# Mutational analysis of an antibody Fv modelled against ThiS

Target, sulfur carrier protein ThiS from Betaproteobacteria: MDISLNGQRVDVDAATLQDLLQQRGYEPGAAIACAINQQFVPRAQWAQRTLNDGDRIDVVSPITGG

Starting antibody Fv: VH: QVQLVQSGAEVKKPGASVKVSCKASGYTPGIYLFNWVRQAPRQGLEWMGMIVPIINNARYAQKFKDRVTMTRDTSTSTVYMELSSLRSEDTAVYYCARFPDIIGVNLEEYWGQGTLVTVSS VL: DIVMTQTPLSLSVTPGQPASISCRSSESSDNIDNPFFVYWYLHKPGQPPQLLIYLDSNRASGVPDRFSGSGSGTDFTLKISRVEAEDVGVYYCMQFGMTTNTFGGGTKVEIK

The starting site had two parts. The heavy chain covered a hydrophobic patch formed by target Ile32, Ala33, Phe40, Val60 and Pro62. Its CDR-H3 loop and the light chain met target Pro42, the helical stretch from Arg43 to Gln45, and Gln48. Residues are numbered sequentially along each chain, not by an antibody convention.

All structures were computed, and the effects on binding are predictions that have not been tested by experiment. Each round mutated the parent sequence, meaning the best design up to that point.

## Round 1

Heavy-chain p.Ile31Tyr and p.Val52Leu enlarged two residues on the hydrophobic patch. Ile31 in CDR-H1 had rested against target Ile32, Ala33 and Pro62, and Val52 in CDR-H2 against target Phe40. Predicted affinity fell sharply, and the parent sequence was kept. The variant could not be placed reliably on the target. Crowding at either position was a plausible cause.

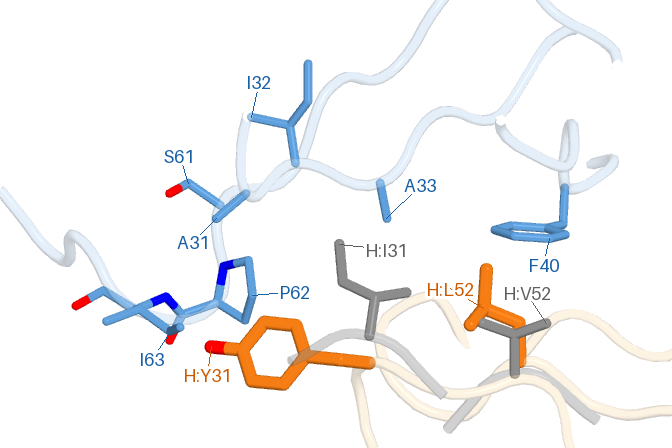
Heavy-chain p.Ile31Tyr and p.Val52Leu overlaid on the parent pose near target Ala33, Phe40 and Pro62, with old side chains gray, new ones orange and target residues blue. In every panel, a dashed line is a polar contact in that particular model; a bond that most other predictions lack is treated as absent in the text.

## Round 2

Light-chain p.Ile32Asn and p.Phe96Gln introduced polar amides. Ile32 in CDR-L1 had grazed target Thr50, while Phe96 in CDR-L3 had lain against target Pro42 and made a backbone hydrogen bond to target Gln45. The variant ranked about level and was not adopted. Asn32 made no stable contact, Gln96 kept only the hydrogen bond, and light-chain Pro35 gained a backbone bond to target Gln45. Neither hydrophobic side chain appeared essential.

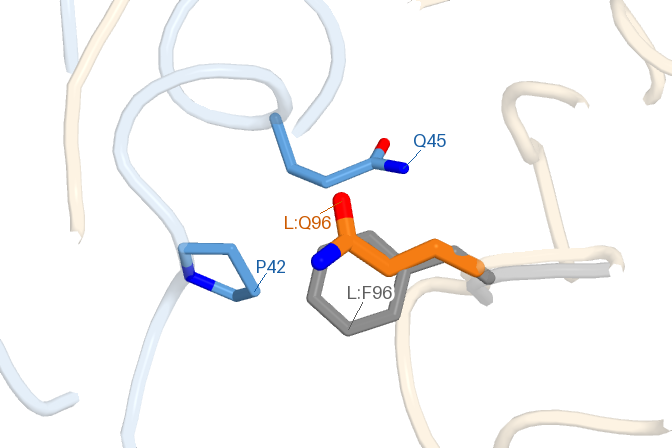
Light-chain p.Phe96Gln beside target Pro42 and Gln45.

## Round 3

Heavy-chain p.Asn57Ile and p.Asp101Trp replaced two polar residues that both touched target Phe40. Asn57 in CDR-H2 had hydrogen-bonded to the backbone of target Gln38 and Phe40. Asp101 in CDR-H3 had contacted target Pro42 and held target Arg43 through hydrogen bonds and a salt bridge. The predicted effect was strongly negative, and the pair was discarded. No dependable pose emerged; lost polar bonds or the bulk of tryptophan may have been responsible.

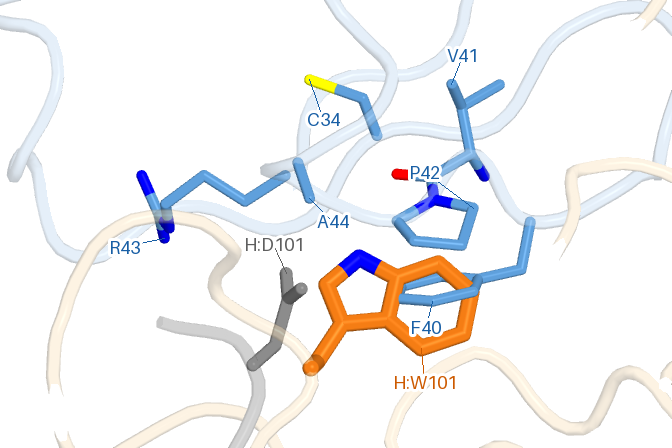
Heavy-chain p.Asp101Trp overlaid on the parent pose near target Phe40, Pro42 and Arg43.

## Round 4

Heavy-chain p.Pro100Glu and p.Ile103Ala altered CDR-H3. Pro100 had made no stable target contact, whereas Ile103 had leaned on target Arg43 and Ala44. Predicted affinity rose, and the variant became the parent sequence. Glu100 also lacked a stable contact, and Ala103 only brushed target Arg43, so the contacts did not explain the gain. Removing the proline or the bulky isoleucine may have relaxed the loop.

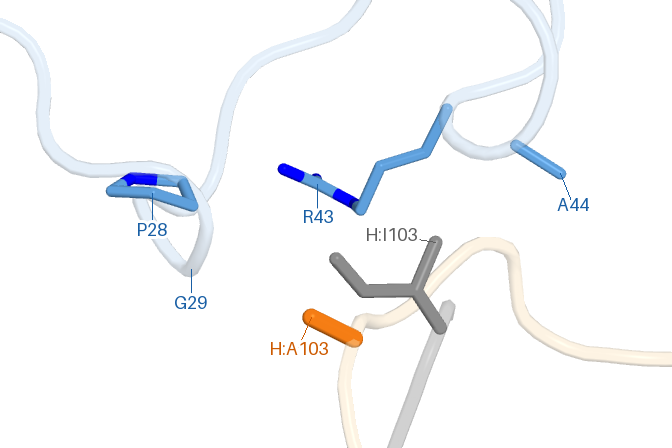
Heavy-chain p.Ile103Ala with target Pro28, Gly29, Arg43 and Ala44.

## Round 5

Heavy-chain p.Val105Ile and p.Asn106Asp changed two CDR-H3 residues that had no consistent target contact. Predicted affinity was essentially unchanged, and the parent sequence stood. The new residues did not engage the target either, which probably explained why an extra carbon and a negative charge were tolerated.

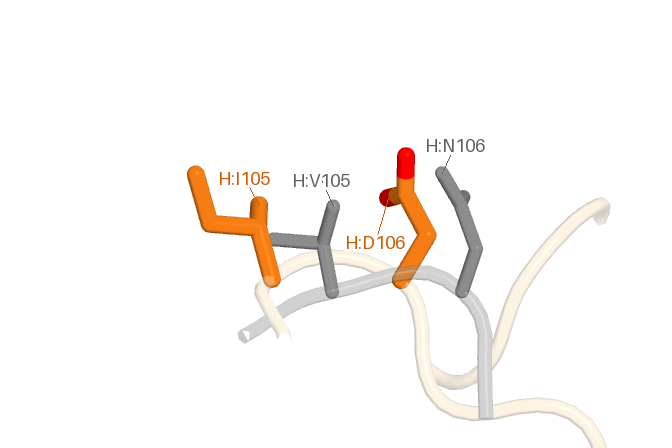
Heavy-chain p.Val105Ile and p.Asn106Asp, with no target residue near enough to draw.

## Round 6

Heavy-chain p.Pro29Phe and p.Ile54Tyr added two aromatic rings. Pro29 in CDR-H1 had no lasting target contact, while Ile54 in CDR-H2 had covered target Val60 and Pro62. The variant ranked far lower and was dropped. Its placement on the target was uncertain. Tyrosine may have fitted the patch poorly, or the loss of proline may have reshaped CDR-H1.

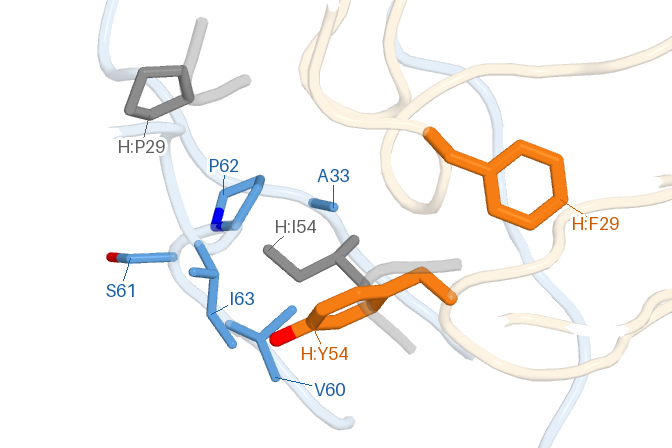
Heavy-chain p.Ile54Tyr and p.Pro29Phe with target Ala33, Val60 and Pro62.

## Round 7

Heavy-chain p.Ile54Val was paired with light-chain p.Pro35Tyr. The isoleucine had contacted target Val60 and Pro62, and the CDR-L1 proline target Gln48. The predicted effect was neutral, so neither mutation was carried forward. Val54 retained only target Pro62, and Tyr35 still met target Gln48. Contact between heavy-chain position 54 and target Val60 therefore seemed dispensable.

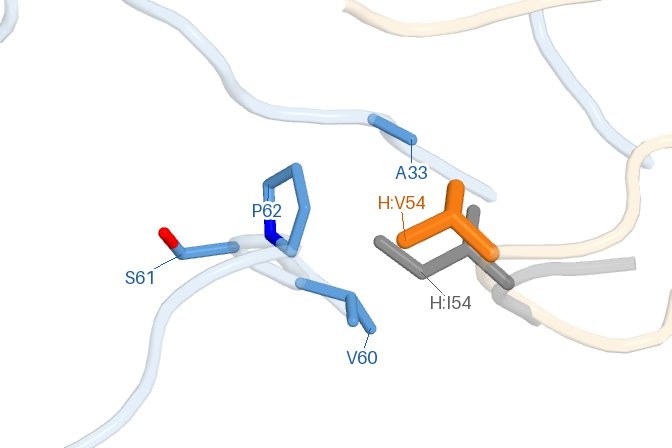
Heavy-chain p.Ile54Val near target Val60 and Pro62.

## Round 8

The mutations were heavy-chain p.Asn57Val and p.Ile102Lys. Asn57 had bonded to the backbone of target Gln38 and Phe40, and Ile102 in CDR-H3 had skimmed target Arg43. The modelled interface improved, and both entered the parent sequence.

Val57 packed against the same two target residues without hydrogen bonds, while Lys102 remained peripheral. Heavy-chain Ile55 left target Phe40 and gained target Ala33, Cys34 and Ala35. Broader nonpolar packing may have outweighed the lost bonds, although neither mutation was tested alone. Tolerance of valine here pointed to p.Asp101Trp as the likelier problem in round 3.

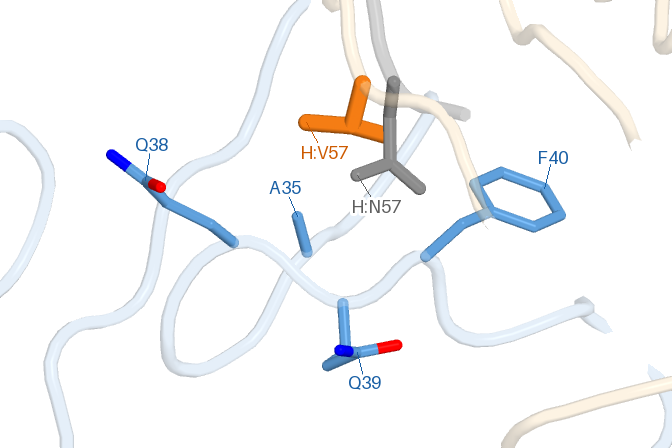
Heavy-chain p.Asn57Val beside target Ala35, Gln38, Gln39 and Phe40.

## Round 9

Heavy-chain p.Val52Thr and p.Asp101Asn changed chemistry with little change in size. Both original residues had touched target Phe40, and Asp101 had also contacted target Pro42 and Arg43, bonding to the latter's backbone. By the score, the variant was far inferior, and it was rejected. No trustworthy pose was obtained. A hydroxyl beside the target's phenyl ring, or loss of negative charge near its arginine, could have accounted for the decline.

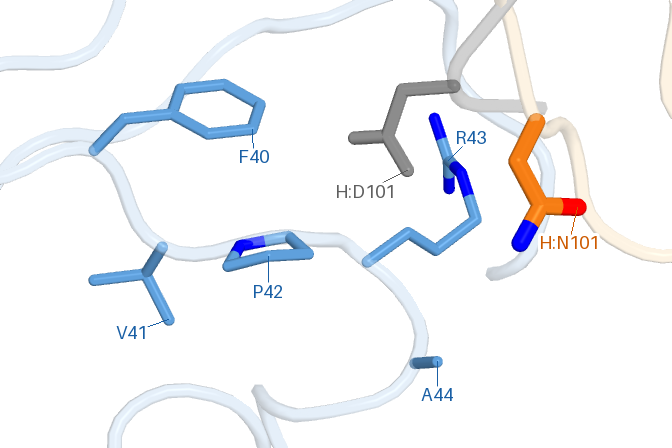
Heavy-chain p.Asp101Asn overlaid on the parent pose near target Phe40, Pro42 and Arg43.

## Round 10

Heavy-chain p.Ile31Leu and p.Leu33Ile exchanged isomers in CDR-H1. Ile31 had contacted target Ala31, Ile32, Ala33 and Pro62, and Leu33 target Phe40. Predicted affinity fell, leaving the parent sequence in place. Leu31 lost target Ala33, while Ile33 kept target Phe40. New contacts from heavy-chain Met50 to target Phe40 and light-chain Phe37 to target Gln48 did not compensate. Side-chain branching apparently mattered at one or both positions.

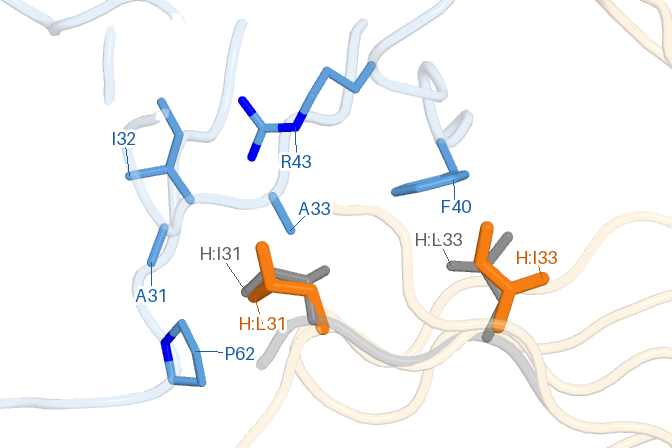
Heavy-chain p.Ile31Leu and p.Leu33Ile with target Ile32, Ala33, Phe40 and Pro62.

## Round 11

Heavy-chain p.Pro29Ser accompanied light-chain p.Met98Glu. The proline had lacked stable target contact, whereas the CDR-L3 methionine had lain across target Gln45, Gln48 and Arg49. The modelled interface deteriorated, and the variant was set aside. Ser29 grazed target Pro62, and Glu98 only brushed target Gln39, Gln45 and Arg49. Heavy-chain Arg59 lost its hydrogen bond to the backbone of target Phe40. Glutamate may have given up methionine's packing without gaining a salt bridge, though the serine could also have contributed.

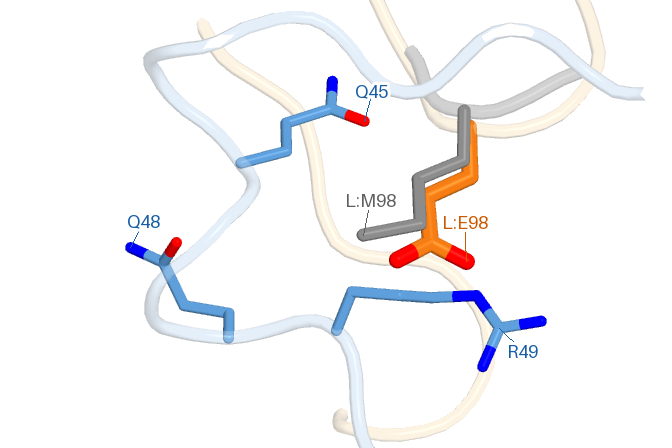
Light-chain p.Met98Glu near target Gln45, Gln48 and Arg49.

## Round 12

Heavy-chain p.Ile31Val was combined with the heavy-chain reversion p.Ala103Ile. Ile31 had covered target Ala31 through Ala33 and Pro62, and Ala103 had lightly touched target Gly29 and Arg43. The ranking hardly moved, and the parent sequence was retained. Val31 lost only target Ala31. Ile103 again met target Arg43 and Ala44, and heavy-chain Asp101 regained a salt bridge and a backbone bond to that arginine. The two mutations may have been individually minor or may have offset each other.

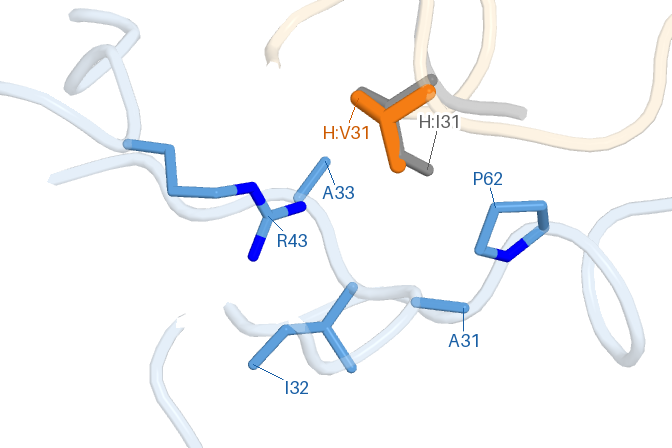
Heavy-chain p.Ile31Val with target Ala31, Ile32, Ala33, Arg43 and Pro62.

## Round 13

Heavy-chain p.Ile31Val recurred, now with heavy-chain p.Phe99Glu. Ile31 had the contacts just described, and Phe99 in CDR-H3 had none that persisted. This variant ranked higher and became the parent sequence.

The pose shifted: Val31 lay against target Ala33 and Phe40, and Glu99 skimmed target Pro42 and Ala44. Heavy-chain Leu33 gained target Pro42, heavy-chain Ile55 exchanged target Cys34 and Ala35 for Phe40 and Pro62, and heavy-chain Ile54 left target Val60. The gain probably reflected this reseating. Comparison with round 12 suggested a role for Glu99 but did not isolate it, because position 103 also differed.

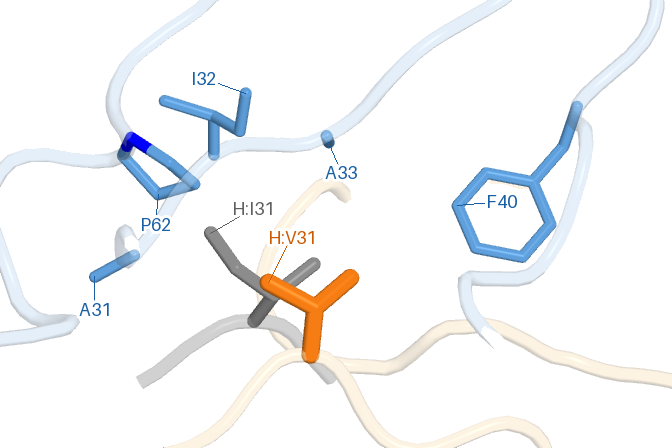
Heavy-chain p.Ile31Val with target Ala33, Phe40 and Pro62.

## Round 14

Heavy-chain p.Ala103Leu and p.Leu107Phe enlarged two CDR-H3 residues. In the shifted pose, Ala103 had rested on target Pro28 and Leu107 on target Ala44. Predicted affinity fell steeply, and neither mutation was kept. Leu103 met target Arg43 instead, Phe107 made no stable contact, and light-chain Tyr39 lost its hydrogen bond to target Gln45. The added bulk may have disturbed the fit against the target helix.

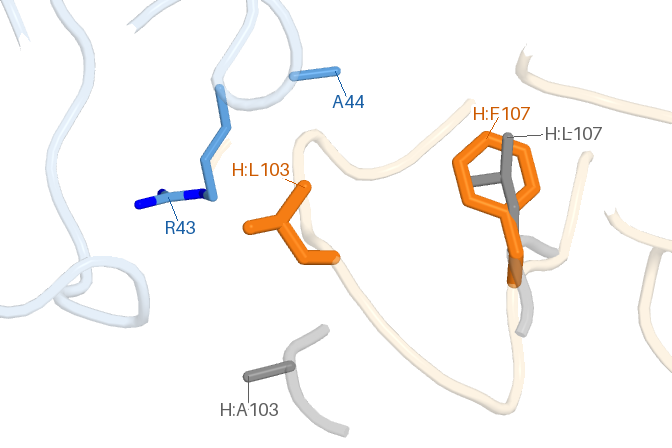
Heavy-chain p.Ala103Leu and p.Leu107Phe near target Arg43 and Ala44, with the parent overlaid on the new pose.

## Round 15

Light-chain p.Tyr54Ile and p.Leu55Thr introduced smaller, beta-branched residues. Framework Tyr54 had grazed target Ala44, and Leu55 in CDR-L2 had contacted target Gln45 and Gln48. The predicted effect was negative, so the parent sequence stood. Both positions kept their partners, and the heavy chain gained contacts. However, light-chain Asn58 lost its hydrogen bond to target Gln48, and light-chain Thr99 left target Gln39, suggesting a looser light-chain fit.

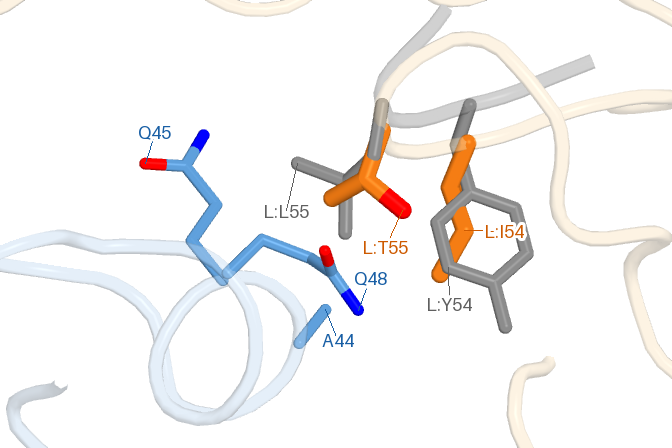
Light-chain p.Tyr54Ile and p.Leu55Thr beside target Ala44, Gln45 and Gln48.

## Round 16

Heavy-chain p.Leu33Asn and p.Ile54Tyr replaced two aliphatic residues. Leu33 had touched target Phe40 and Pro42, and Ile54 target Pro62. The modelled interface deteriorated greatly, and the pair was discarded. Asn33 lost target Pro42, while Tyr54 contacted target Ser61 and Pro62 and bonded to the serine's backbone. A polar amide probably suited target Phe40 poorly, but Tyr54 had also featured in the large decline of round 6.

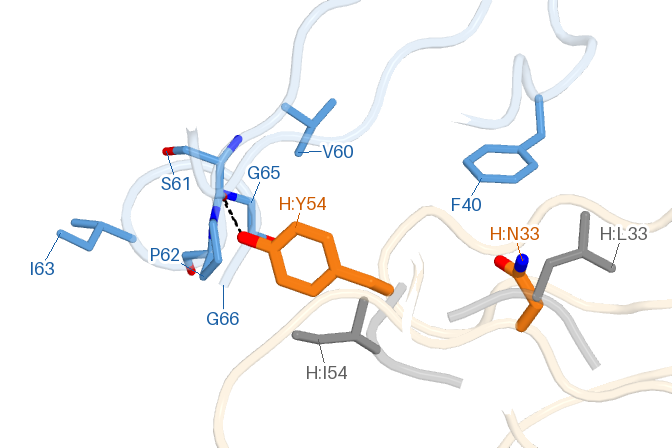
Heavy-chain p.Leu33Asn and p.Ile54Tyr with target Phe40, Ser61 and Pro62.

## Round 17

Heavy-chain p.Ile55Phe and p.Glu99Met were introduced together. Ile55 in CDR-H2 had sat against target Ala33, Phe40 and Pro62, and Glu99 had brushed target Pro42 and Ala44. The variant was inferior by the score and was not adopted.

The pose moved, spreading Phe55 over target Ala33 through Ala35, Phe40, Asp58 and Val60, while Met99 had no stable contact. Heavy-chain Asp101 lost its salt bridge, and heavy-chain Leu33 and Leu107 left target Pro42 and Ala44, respectively. Wider coverage of the target strands apparently came at the expense of contacts around the helix.

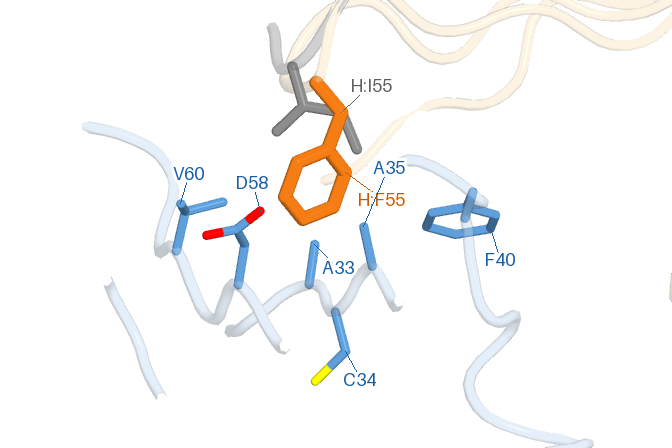
Heavy-chain p.Ile55Phe near target Ala33, Phe40, Asp58 and Val60, with the parent overlaid on the new pose.

## Round 18

Heavy-chain p.Pro29Ser and p.Ala103Ile were combined. Pro29 had no persistent target contact, and Ala103 had touched target Pro28. The variant ranked much lower and was rejected. Ser29 remained unengaged, while Ile103 covered target Pro28 and Gly29. Heavy-chain Val31 lost target Ala33, and heavy-chain Asp101 lost its salt bridge despite other new contacts with target Arg43 and Ala44. Isoleucine, tolerated in round 12, may have suited this pose less well, or Pro29 may have been supporting CDR-H1.

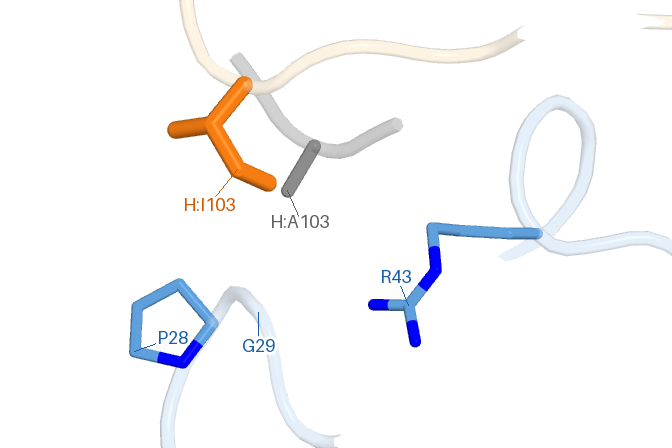
Heavy-chain p.Ala103Ile beside target Pro28, Gly29 and Arg43.

## Final design and target preferences

The round 13 variant was the best overall and ranked far above the start, with a confidently modelled interface. It carried heavy-chain p.Ile31Val, p.Asn57Val, p.Phe99Glu, p.Pro100Glu, p.Ile102Lys and p.Ile103Ala, and an unchanged light chain.

Final sequence: VH: QVQLVQSGAEVKKPGASVKVSCKASGYTPGVYLFNWVRQAPRQGLEWMGMIVPIINVARYAQKFKDRVTMTRDTSTSTVYMELSSLRSEDTAVYYCAREEDKAGVNLEEYWGQGTLVTVSS VL: DIVMTQTPLSLSVTPGQPASISCRSSESSDNIDNPFFVYWYLHKPGQPPQLLIYLDSNRASGVPDRFSGSGSGTDFTLKISRVEAEDVGVYYCMQFGMTTNTFGGGTKVEIK

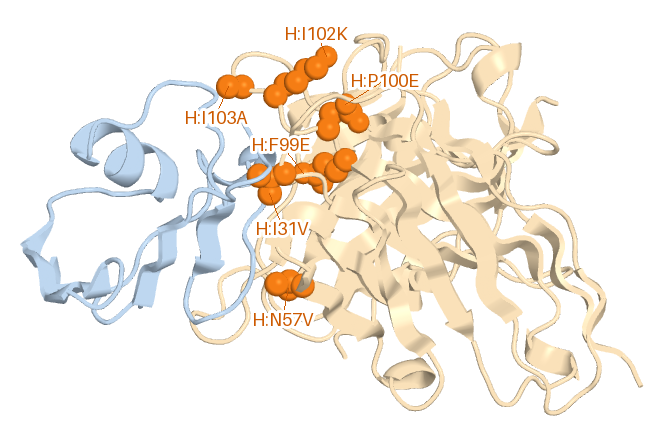
The final complex, with the target pale blue, the binder pale orange and side chains differing from the start shown as orange spheres.

The predictions favored medium-sized aliphatic side chains over target Ala33, Phe40, Pro42 and Pro62, supplied by heavy-chain Val31, Leu33, Val52, Ile54 and Ile55. In heavy-chain CDR-H3, they favored acidic Asp101 opposite target Arg43, small Ala103 against target Pro28, and Leu107 on target Ala44. Around target Gln45 and Gln48, the preferred design combined nonpolar packing from light-chain Phe37 and Leu55 with hydrogen bonds from light-chain Tyr39 and Asn58. Light-chain Met98 and Thr99 covered target Gln39.

Because mutations came in pairs, individual liabilities remained inferences. In the heavy chain, the predictions argued against aromatic rings at 31, 54, 55 or 107, polar residues at 33 or 52, replacement of Pro29 or Asp101, and bulk at 103 in the final pose. In the light chain, they argued against polar replacements for Leu55 or Met98. Overall, they favored keeping both the hydrophobic patch and the helix engaged over adding contacts at any one position.